Client: The target is a xylose isomerase-like TIM barrel domain-containing protein from a Verrucomicrobiota bacterium, and the binder is an antibody Fv, numbered sequentially along each chain.

Target: MLDEIAAPHVGYWHDMGHIQIKENLGFLDHAEWLRTIAHRTIGCHMQDVNWPGQDHQPPFLGDMKLEPLTRLLPENCQIVWELSPRLSSEEVIQSRGIWKERFGE

Starting design: VH: EVQLLESGGGLVQPGGSLRLSCAASGISIFDYYYMYWVRQAPGKGLEWIGSIFSGRRTVTYYADSAKGRFTISRDNSKNTLYLQMNSLRAEDTAVYYCARDLTSYSGNDLLWGQGTLVTVSS VL: DIQMTQSPSSLSASVGDRVTITCQASESIRPAFLAWYQQKPGKAPKLLIYRASSLQSGVPSRFSGSGSGTDFTLTISSLQPEDFATYYCQQSSPSSPYRLTFGGGTKVEIK

A model of the two together, with the target as the first chain:
């Protein structure tokens, strides 16, 4: 109880895959959502999505236009990759290579 | 309801300069999508010239044919995209279109302007 | 850079004909990033098919798209007078969505 009163400020963690699935179902515009919530965003669960709802795909190897969405994240946003355990090492290496090329380290 | 309208085309001599404008209307948000310039020489196909994305940081990309000569910029207060073209050549003669992504997750469906003609000739 | 090779560059056809236009990519692309456009003289391109096979709103059902990997096809099942135009395939890579790549175009002319 008292610890909750003194708790640190809680921010928003963006789930790239879940929000993309909601956009695919027609519930929202993903880019507008990211822009609207940006001032509260502190972290992101990063993934790609194959249409319409197969999530946990390696970034840049799925159906999302991922670069523009990722550039909407705040500069200090923590990024945690949410990958399927069934991915091959080749897929992960390819995906991380494209990420490094696009965004750097 | 959403429209893009290019302007600023005309006749210019080789080596000259010209600035094209692309005014957007019916869109409350122009940021957070790629905007493109695409040209079409008379009787020829479509050629991507360059792109701009403006989130917290503006990023621009150019085709080899445009690099070093063309600059893409924008003014959010006027909801307008610009193409500054310098050191113009005869092969730059074309209809110039601006275009915008229609969705954030795919780059293959575009909203197009009507085009503006640039003629580079003596 | 991915190249899109569109075939044929032109064709002549009669009203009622079935028309097939192909695009071949220099490497495999995901269907989500493949579109087909129609362009009439003096007009901007008009979207027909997105995601390789999804029909844009307001486009007649005689237009269809298919394909995956490197090979994509636009089909007009029964050509109409208003379909005489130039057709373009277009793609962008998931890793480079800023770059638009167009096929060379296919001009469909009246026989």
């Amino acid at each position: 109880m008292l610890d909750e009163i003194a708790a640190p400020h809680v921010g928003y963690w963006h789930d790239m895959g879940h929000i993309q699935i909601k956009e695919n179902l027609g519930f929202l515009d993903h880019a507008e959502w990211l822009r609207t919530i940006a001032h509260r965003t502190i972290g992101c669960h990063m993934q790609d999505v194959n249409w319409p709802g197969q999530d946990h795909q390696p970034p840049f190897l799925g159906d999302m236009k991922l670069e523009p969405l990722t550039r909407l994240l705040p500069e200090n946003c923590q990024i945690v990759w949410e990958l399927s355990p069934r991915l091959s090492s080749e897929e992960v290496i390819q995906s991380r290579g494209i990420w490094k090329e696009r965004f750097g380290e | 309801e959403v429209q893009l309208l290019e302007s600023g085309g005309g006749l210019v001599q080789p080596g000259g300069s010209l600035r094209l404008s692309c005014a957007a209307s019916g869109i409350s948000i122009f940021d957070y999508y790629y905007m493109y310039w695409v040209r079409q020489a008379p009787g020829k196909g479509l050629e991507w010239i360059g792109s701009i994305f403006s989130g917290r940081r503006t990023v621009t990309y150019y085709a080899d044919s445009a690099k070093g000569r063309f600059t893409i910029s924008r003014d959010n207060s006027k909801n307008t995209l610009y193409l500054q073209m310098n050191s113009l050549r005869a092969e730059d003669t074309a209809v110039y279109y601006c275009a915008r992504d229609l969705t954030s997750y795919s780059g293959n469906d575009l909203l197009w302007g009507q085009g503006t003609l640039v003629t580079v000739s003596s | 850079d991915i190249q899109m090779t569109q075939s044929p560059s032109s064709l002549s056809a009669s009203v009622g004909d079935r028309v097939t236009i192909t695009c071949q990519a220099s490497e495999s692309i995901r269907p989500a990033f493949l579109a087909w456009y129609q362009q009439k003289p003096g007009k901007a391109p008009k979207l027909l098919i997105y995601r390789a096979s999804s029909l844009q709103s307001g486009v007649p059902s005689r237009f269809s798209g298919s394909g995956s990997g490197t090979d994509f096809t636009l089909t007009i099942s029964s050509l109409q007078p208003e379909d005489f135009a130039t057709y373009y395939c277009q793609q962008s890579s998931p890793s480079s969505p800023y770059r638009l790549t167009f096929g060379g175009g296919t001009k469909v002319e009246i026989k």

What is the site like?

Consultant: It spans helices and loops, mixing charged target residues such as D63, K65 and E67 with hydrophobic ones such as F60 and L72. Every structure and binding effect here is computed, not measured. The best design so far is the reference, initially the starting one.

Client: VH D101 forms a salt bridge with target K65. What about D to T at position 101?

Consultant: Computed binding goes down sharply, and no reliable pose emerges. Threonine is neutral, so losing the charge pairing is the likely cause.

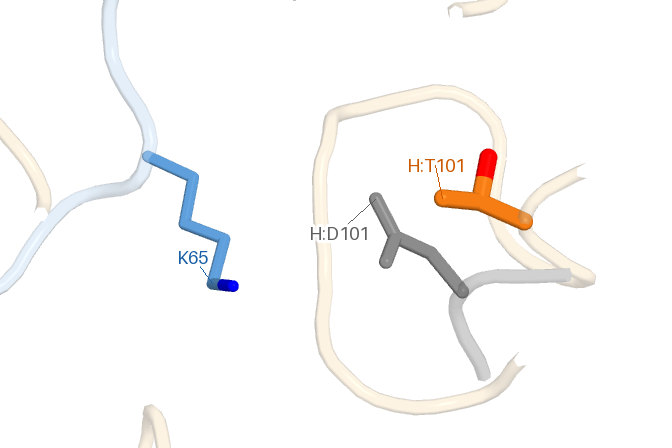
VH D to T at position 101 near target K65, with the old side chain gray, the new one orange and the target blue. In every panel, a dashed line is a polar contact in that particular model; the text follows the consensus of the predictions, so the two can differ.

Client: Next, in VL: P to E at position 94, S to T at 95, S to D at 96 and P to N at 97. P94 rests on target F60, S95 contacts I98 and R102, S96 grazes R102, and P97 grazes E67.

Consultant: This comes out far behind in the prediction, with no dependable pose. Removing both prolines may loosen the loop, but no single replacement can be blamed.

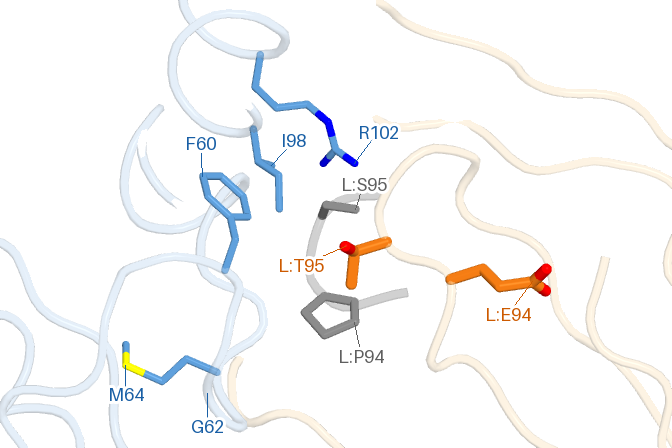
VL P to E at position 94 and S to T at 95, with target F60, I98 and R102.

Client: And VH S to Y at position 104? The serine hydrogen-bonds to target E23.

Consultant: It is predicted to be highly damaging, leaving the pose uncertain. The bulky ring probably cannot reproduce serine's short polar contact.

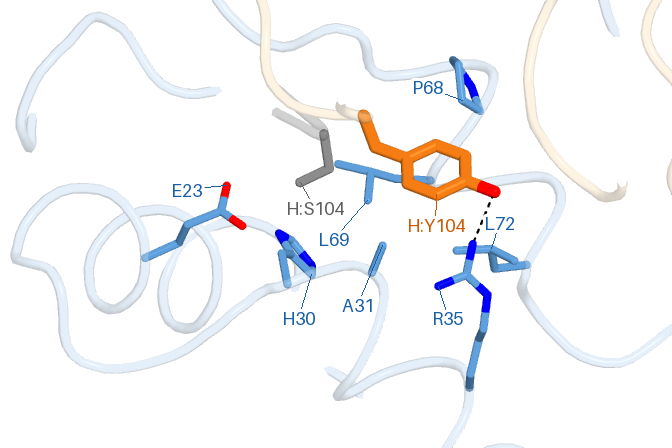
VH S to Y at position 104, with target E23, A31, R35 and L72.

Client: VL Y98 only brushes target E67 and R102. What does Y to S at position 98 do?

Consultant: It outperforms in silico and becomes the reference. Serine brushes the same residues, while VH Y61 gains a hydrogen bond to target R71. Shedding a little-used ring may let the Fv settle better.

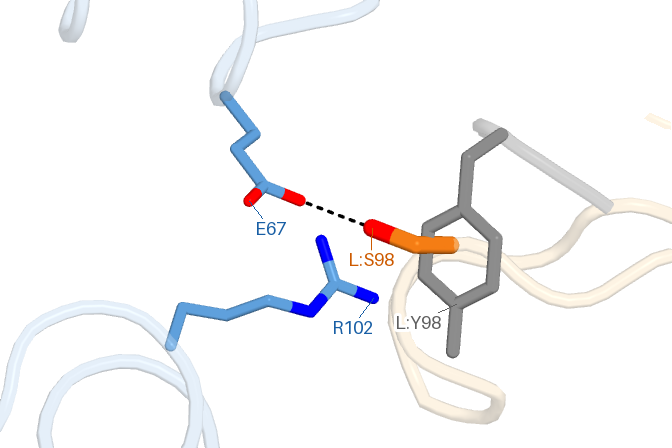
VL Y to S at position 98, with target E67 and R102.

Client: Consider VH Y to F at positions 34 and 105, with VL P to S at 94 and S to G at 98. On the target, Y34 hydrogen-bonds to E67 and touches P68, Y105 touches E23, P94 meets F60 and R102, and S98 skims E67 and R102.

Consultant: The design is expected to be a much weaker binder, and its placement is unresolved. Losing Y34's hydroxyl and P94's rigidity could both contribute.

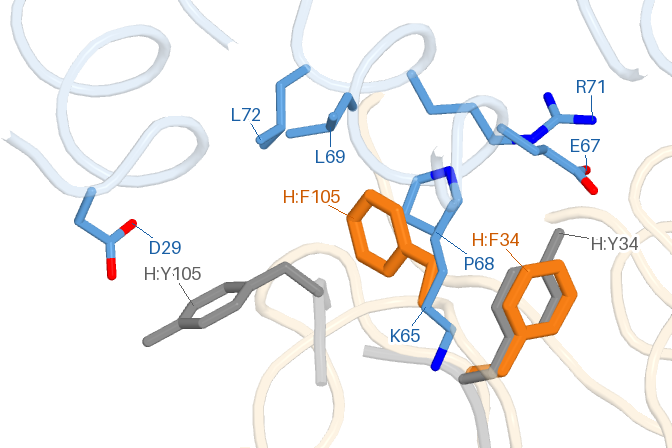
VH Y to F at positions 34 and 105, overlaid on the earlier pose, with target K65, E67 and P68.

Client: What about VH V to A at position 59, with VL R to I at 30, S to F at 93 and S to D at 98? V59 lies against target R71, and R30 engages N50, G62 and D63. S93 has no lasting contact, and S98 still skims E67 and R102.

Consultant: It underperforms badly in silico, without a trustworthy pose. Isoleucine cannot keep R30's salt bridge to D63, one possible cause among several.

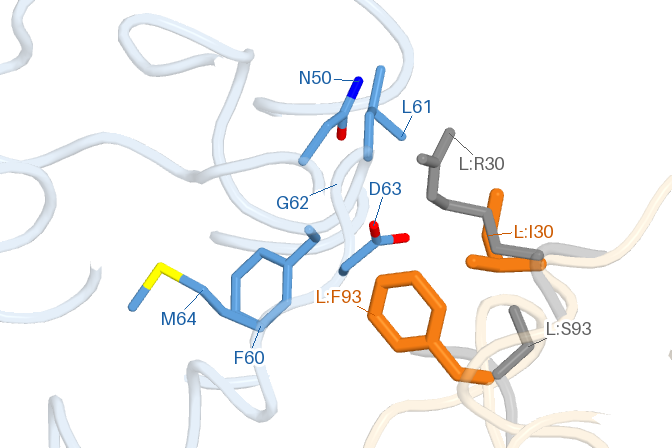
VL R to I at position 30 and S to F at 93, overlaid on the earlier pose, with target N50, F60 and D63.

Client: VL S95 now lightly touches target I98 and R102. How does S to M at position 95 fare?

Consultant: It is predicted to be tolerated, with no real change, so the reference stays. Methionine also reaches target F60, L61 and Q94, apparently too lightly to matter. VH R56 gains a hydrogen bond to target L73's backbone, while VH R57 loses a salt bridge with E75.

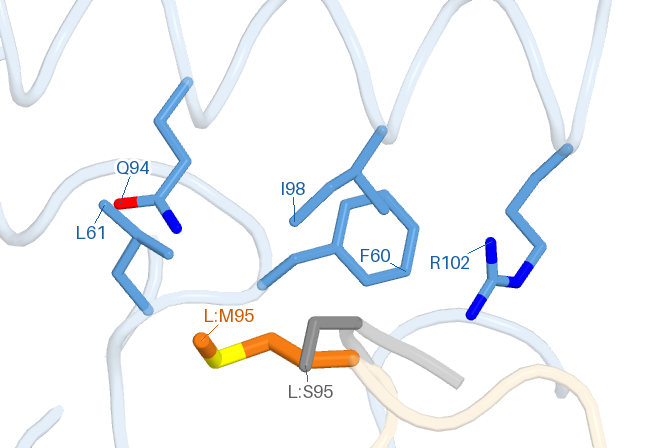
VL S to M at position 95, with target F60, L61, Q94, I98 and R102.

Client: Now VH Y to G at position 32, T to G at 103 and N to D at 108, plus VL R to W at 99. Y32 leans on target R35 and L72, T103 grazes K65, and the others have no steady contact.

Consultant: This comes out ahead in the prediction, and all four carry forward. The backbones of VH G32 and D31 hydrogen-bond to target R35, and VL W99 packs against E67 and R102. VH G103 still grazes K65, and D108 has no regular partner. Backbone flexibility and tryptophan's broad face may help, but the credit cannot be divided.

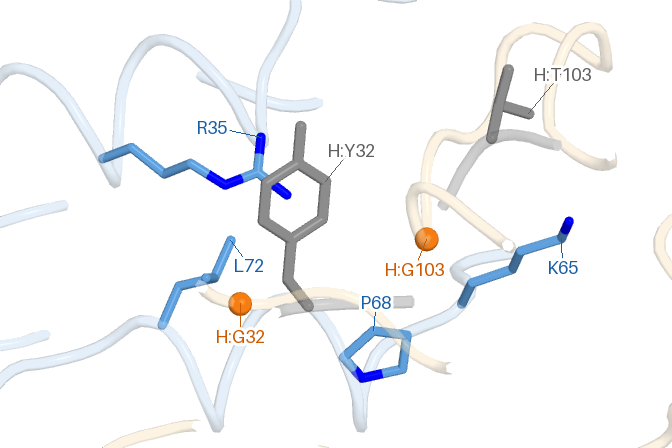
VH Y to G at position 32 and T to G at 103, with target R35, K65 and L72.

Client: Take VH Y to F at position 34 and F to Y at 53, with VL A to N at 32 and P to L at 94. Y34 now hydrogen-bonds to target E67 and R71, F53 touches R71, A32 touches D63, and P94 meets F60 and R102.

Consultant: Computed binding falls steeply, and no convincing pose remains. Phenylalanine cannot make Y34's hydrogen bonds, though the other replacements may share the blame.

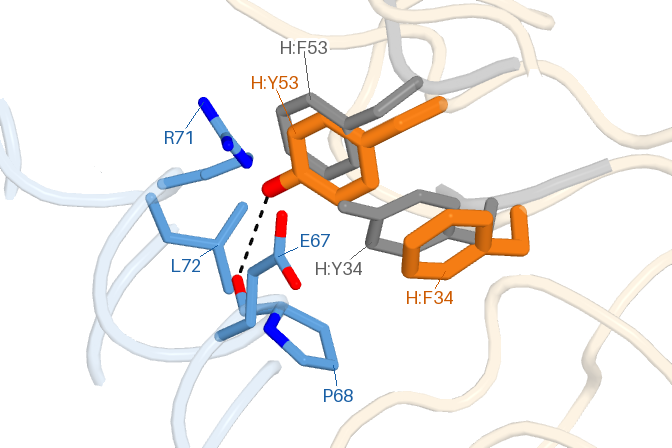
VH Y to F at position 34 and F to Y at 53, with target E67, P68 and R71.

Client: And VL P to S at position 94 alone? Proline packs against target F60, and its backbone hydrogen-bonds to R102.

Consultant: It comes out behind in the prediction. Serine merely skims F60, I98 and R102, while VH Y61 loses its bond to R71 and VL W99 leaves E67. Proline likely supplies both a nonpolar surface and a loop shape that positions other contacts.

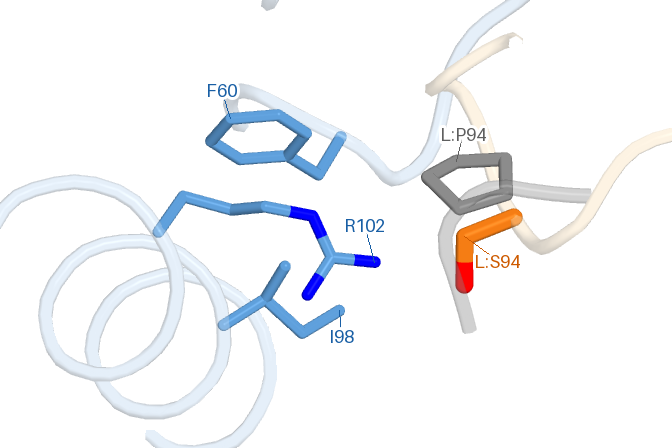
VL P to S at position 94, with target F60, I98 and R102.

Client: Next are VH G to Q at position 32, R to Y at 56 and Y to R at 105, with VL R to S at 30. G32's backbone bonds to target R35, R56 grazes E75, Y105 grazes E23, and R30 engages N50, G62 and D63.

Consultant: A weaker binder is expected. The pose shifts: Q32 keeps the R35 bond, Y56 covers target L73, P74 and E75, and R105 meets D29. S30 retains only a hydrogen bond to D63, and VH D31 releases R35. The new contacts may not repay the lost salt bridge.

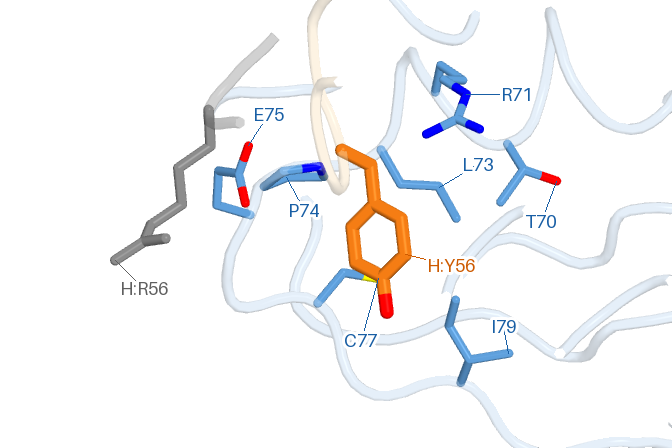
VH R to Y at position 56, with the old binder overlaid on the new pose, near target L73, P74 and E75.

Client: VH L102 has no persistent target contact. What about L to Q at position 102?

Consultant: Computed binding is essentially unchanged, and the reference stands. Glutamine finds no partner either, which probably explains the indifference.

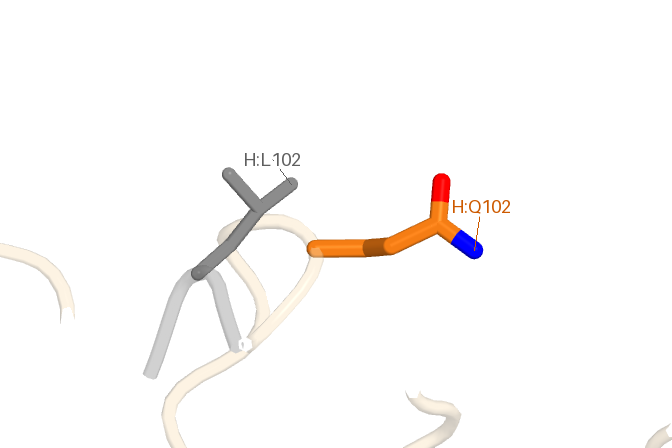
VH L to Q at position 102, with the old binder overlaid on the new pose and no target residue close enough to show.

Client: In VH, take Y to W at position 34, R to T at 56, G to A at 103 and S to F at 104. Y34 bonds to target E67 and R71, while R56 brushes E75, G103 brushes K65, and S104 brushes E23, D29 and K65.

Consultant: The combination underperforms in silico. W34 packs against E67 and P68 without the hydrogen bonds, and T56 and A103 lose touch. F104 finds target A31, R35 and L72, so a ring can fit, but the added packing seemingly cannot offset the losses.

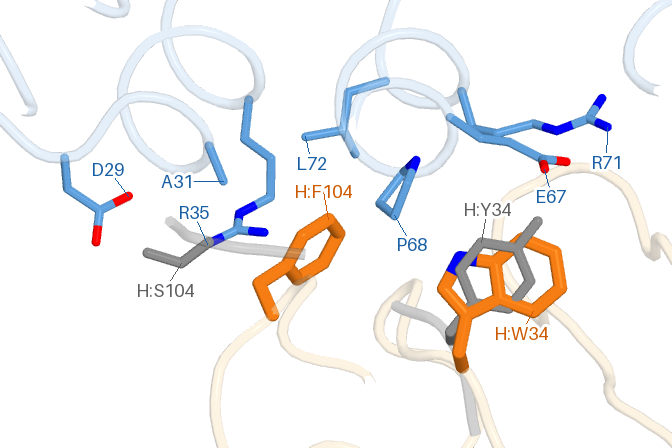
VH Y to W at position 34 and S to F at 104, with target A31, R35, E67 and P68.

Client: What of VH Y to E at position 33, Y to F at 34 and G to V at 103, with VL F to L at 33? VH Y33 rests on target R35, Y34 bonds to E67 and R71, and G103 grazes K65. VL F33 covers D63 and M64.

Consultant: Together they are predicted to be damaging. In a shifted pose, VH E33 forms a salt bridge with K65, but F34 only packs, VL L33 disengages, and VH G32 loses R35. Those losses plausibly outweigh the new charge pair.

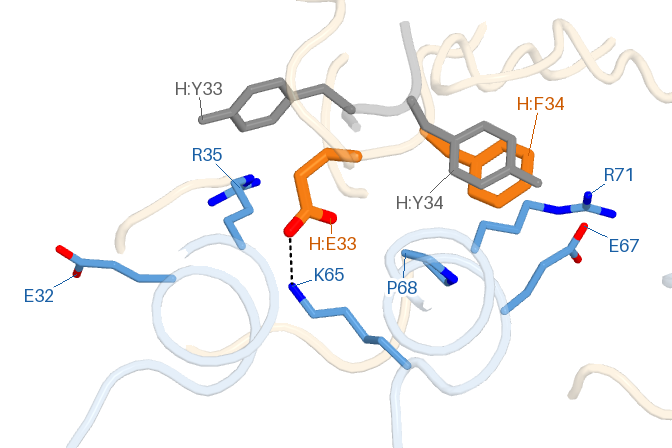
VH Y to E at position 33 and Y to F at 34, with target R35, K65, E67 and R71.

Client: VH G107 makes no steady target contact. How about G to S at position 107?

Consultant: Computed binding goes up, making this the reference. Serine has no steady contact either, but nearby, VH G103's backbone bonds to target R35 as VH D31 lets go, S104 bonds to D29, and S106 packs against E23. Replacing flexible glycine may favor a better-fitting loop shape.

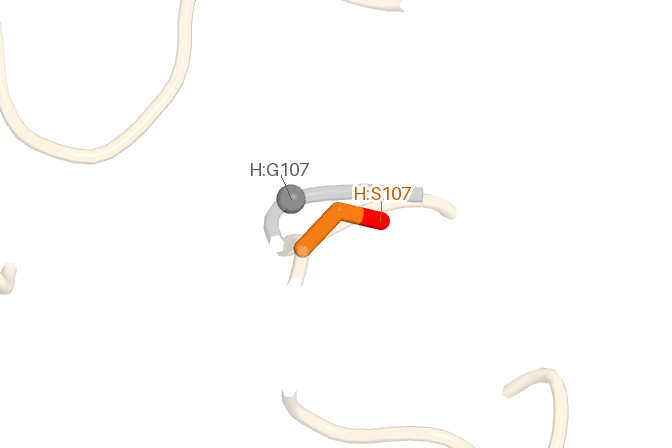
VH G to S at position 107, with no target residue close enough to show.

Client: VH Y105 now nestles against target A31, K65, P68 and L69. What about Y to E at position 105?

Consultant: The prediction puts it behind. Glutamate only skims target E23 and W51, VH G103 loses its R35 bond, and packing by VH Y34 on R71 and R56 on E75 disappears. A charged side chain probably suits this largely nonpolar patch poorly.

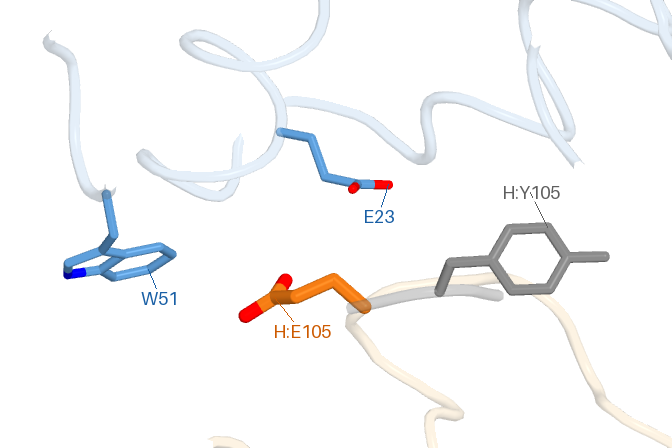
VH Y to E at position 105, with the old binder overlaid on the new pose, near target E23 and W51.

Client: Which design is best overall?

Consultant: The one carrying VH G32, G103, S107 and D108 with VL S98 and W99. It is expected to be a far stronger binder than the start, with a confidently modelled interface.

Final design: VH: EVQLLESGGGLVQPGGSLRLSCAASGISIFDGYYMYWVRQAPGKGLEWIGSIFSGRRTVTYYADSAKGRFTISRDNSKNTLYLQMNSLRAEDTAVYYCARDLGSYSSDDLLWGQGTLVTVSS VL: DIQMTQSPSSLSASVGDRVTITCQASESIRPAFLAWYQQKPGKAPKLLIYRASSLQSGVPSRFSGSGSGTDFTLTISSLQPEDFATYYCQQSSPSSPSWLTFGGGTKVEIK

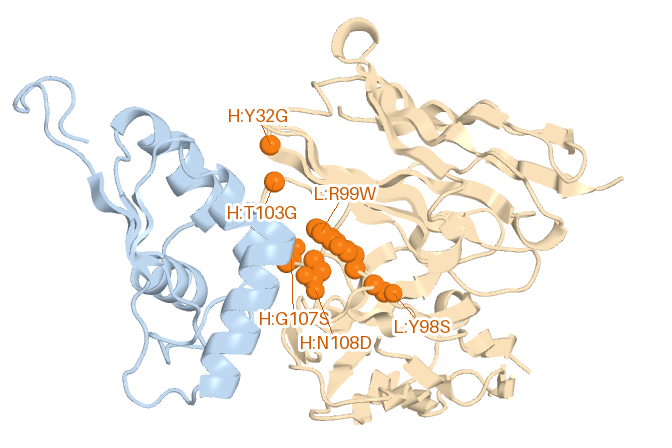
The final complex, with the target pale blue, the binder pale orange and side chains that differ from the start as orange spheres.

Client: So what does this target want?

Consultant: The predictions favor tyrosines at VH 34 and 61 to hydrogen-bond with target E67 and R71, and VH Y105 on the patch around P68 and L69. They favor acidic partners for target K65: VH D101 initially, and D108 in the final pose. Small VH residues at 103, 104 and 107 suit the loop facing R35 and D29.

In VL, they favor proline at 94 against target F60 and serine over tyrosine at 98. R30 pairing with D63, F33 on M64 and W99 on E67 also look useful, though none is varied alone.

Avoid threonine at VH 101, tyrosine at 104, glutamate at 105 and serine at VL 94. Every design replacing VH Y34 also falls behind in the prediction, always alongside other changes. VL 95 and VH 102 appear more forgiving.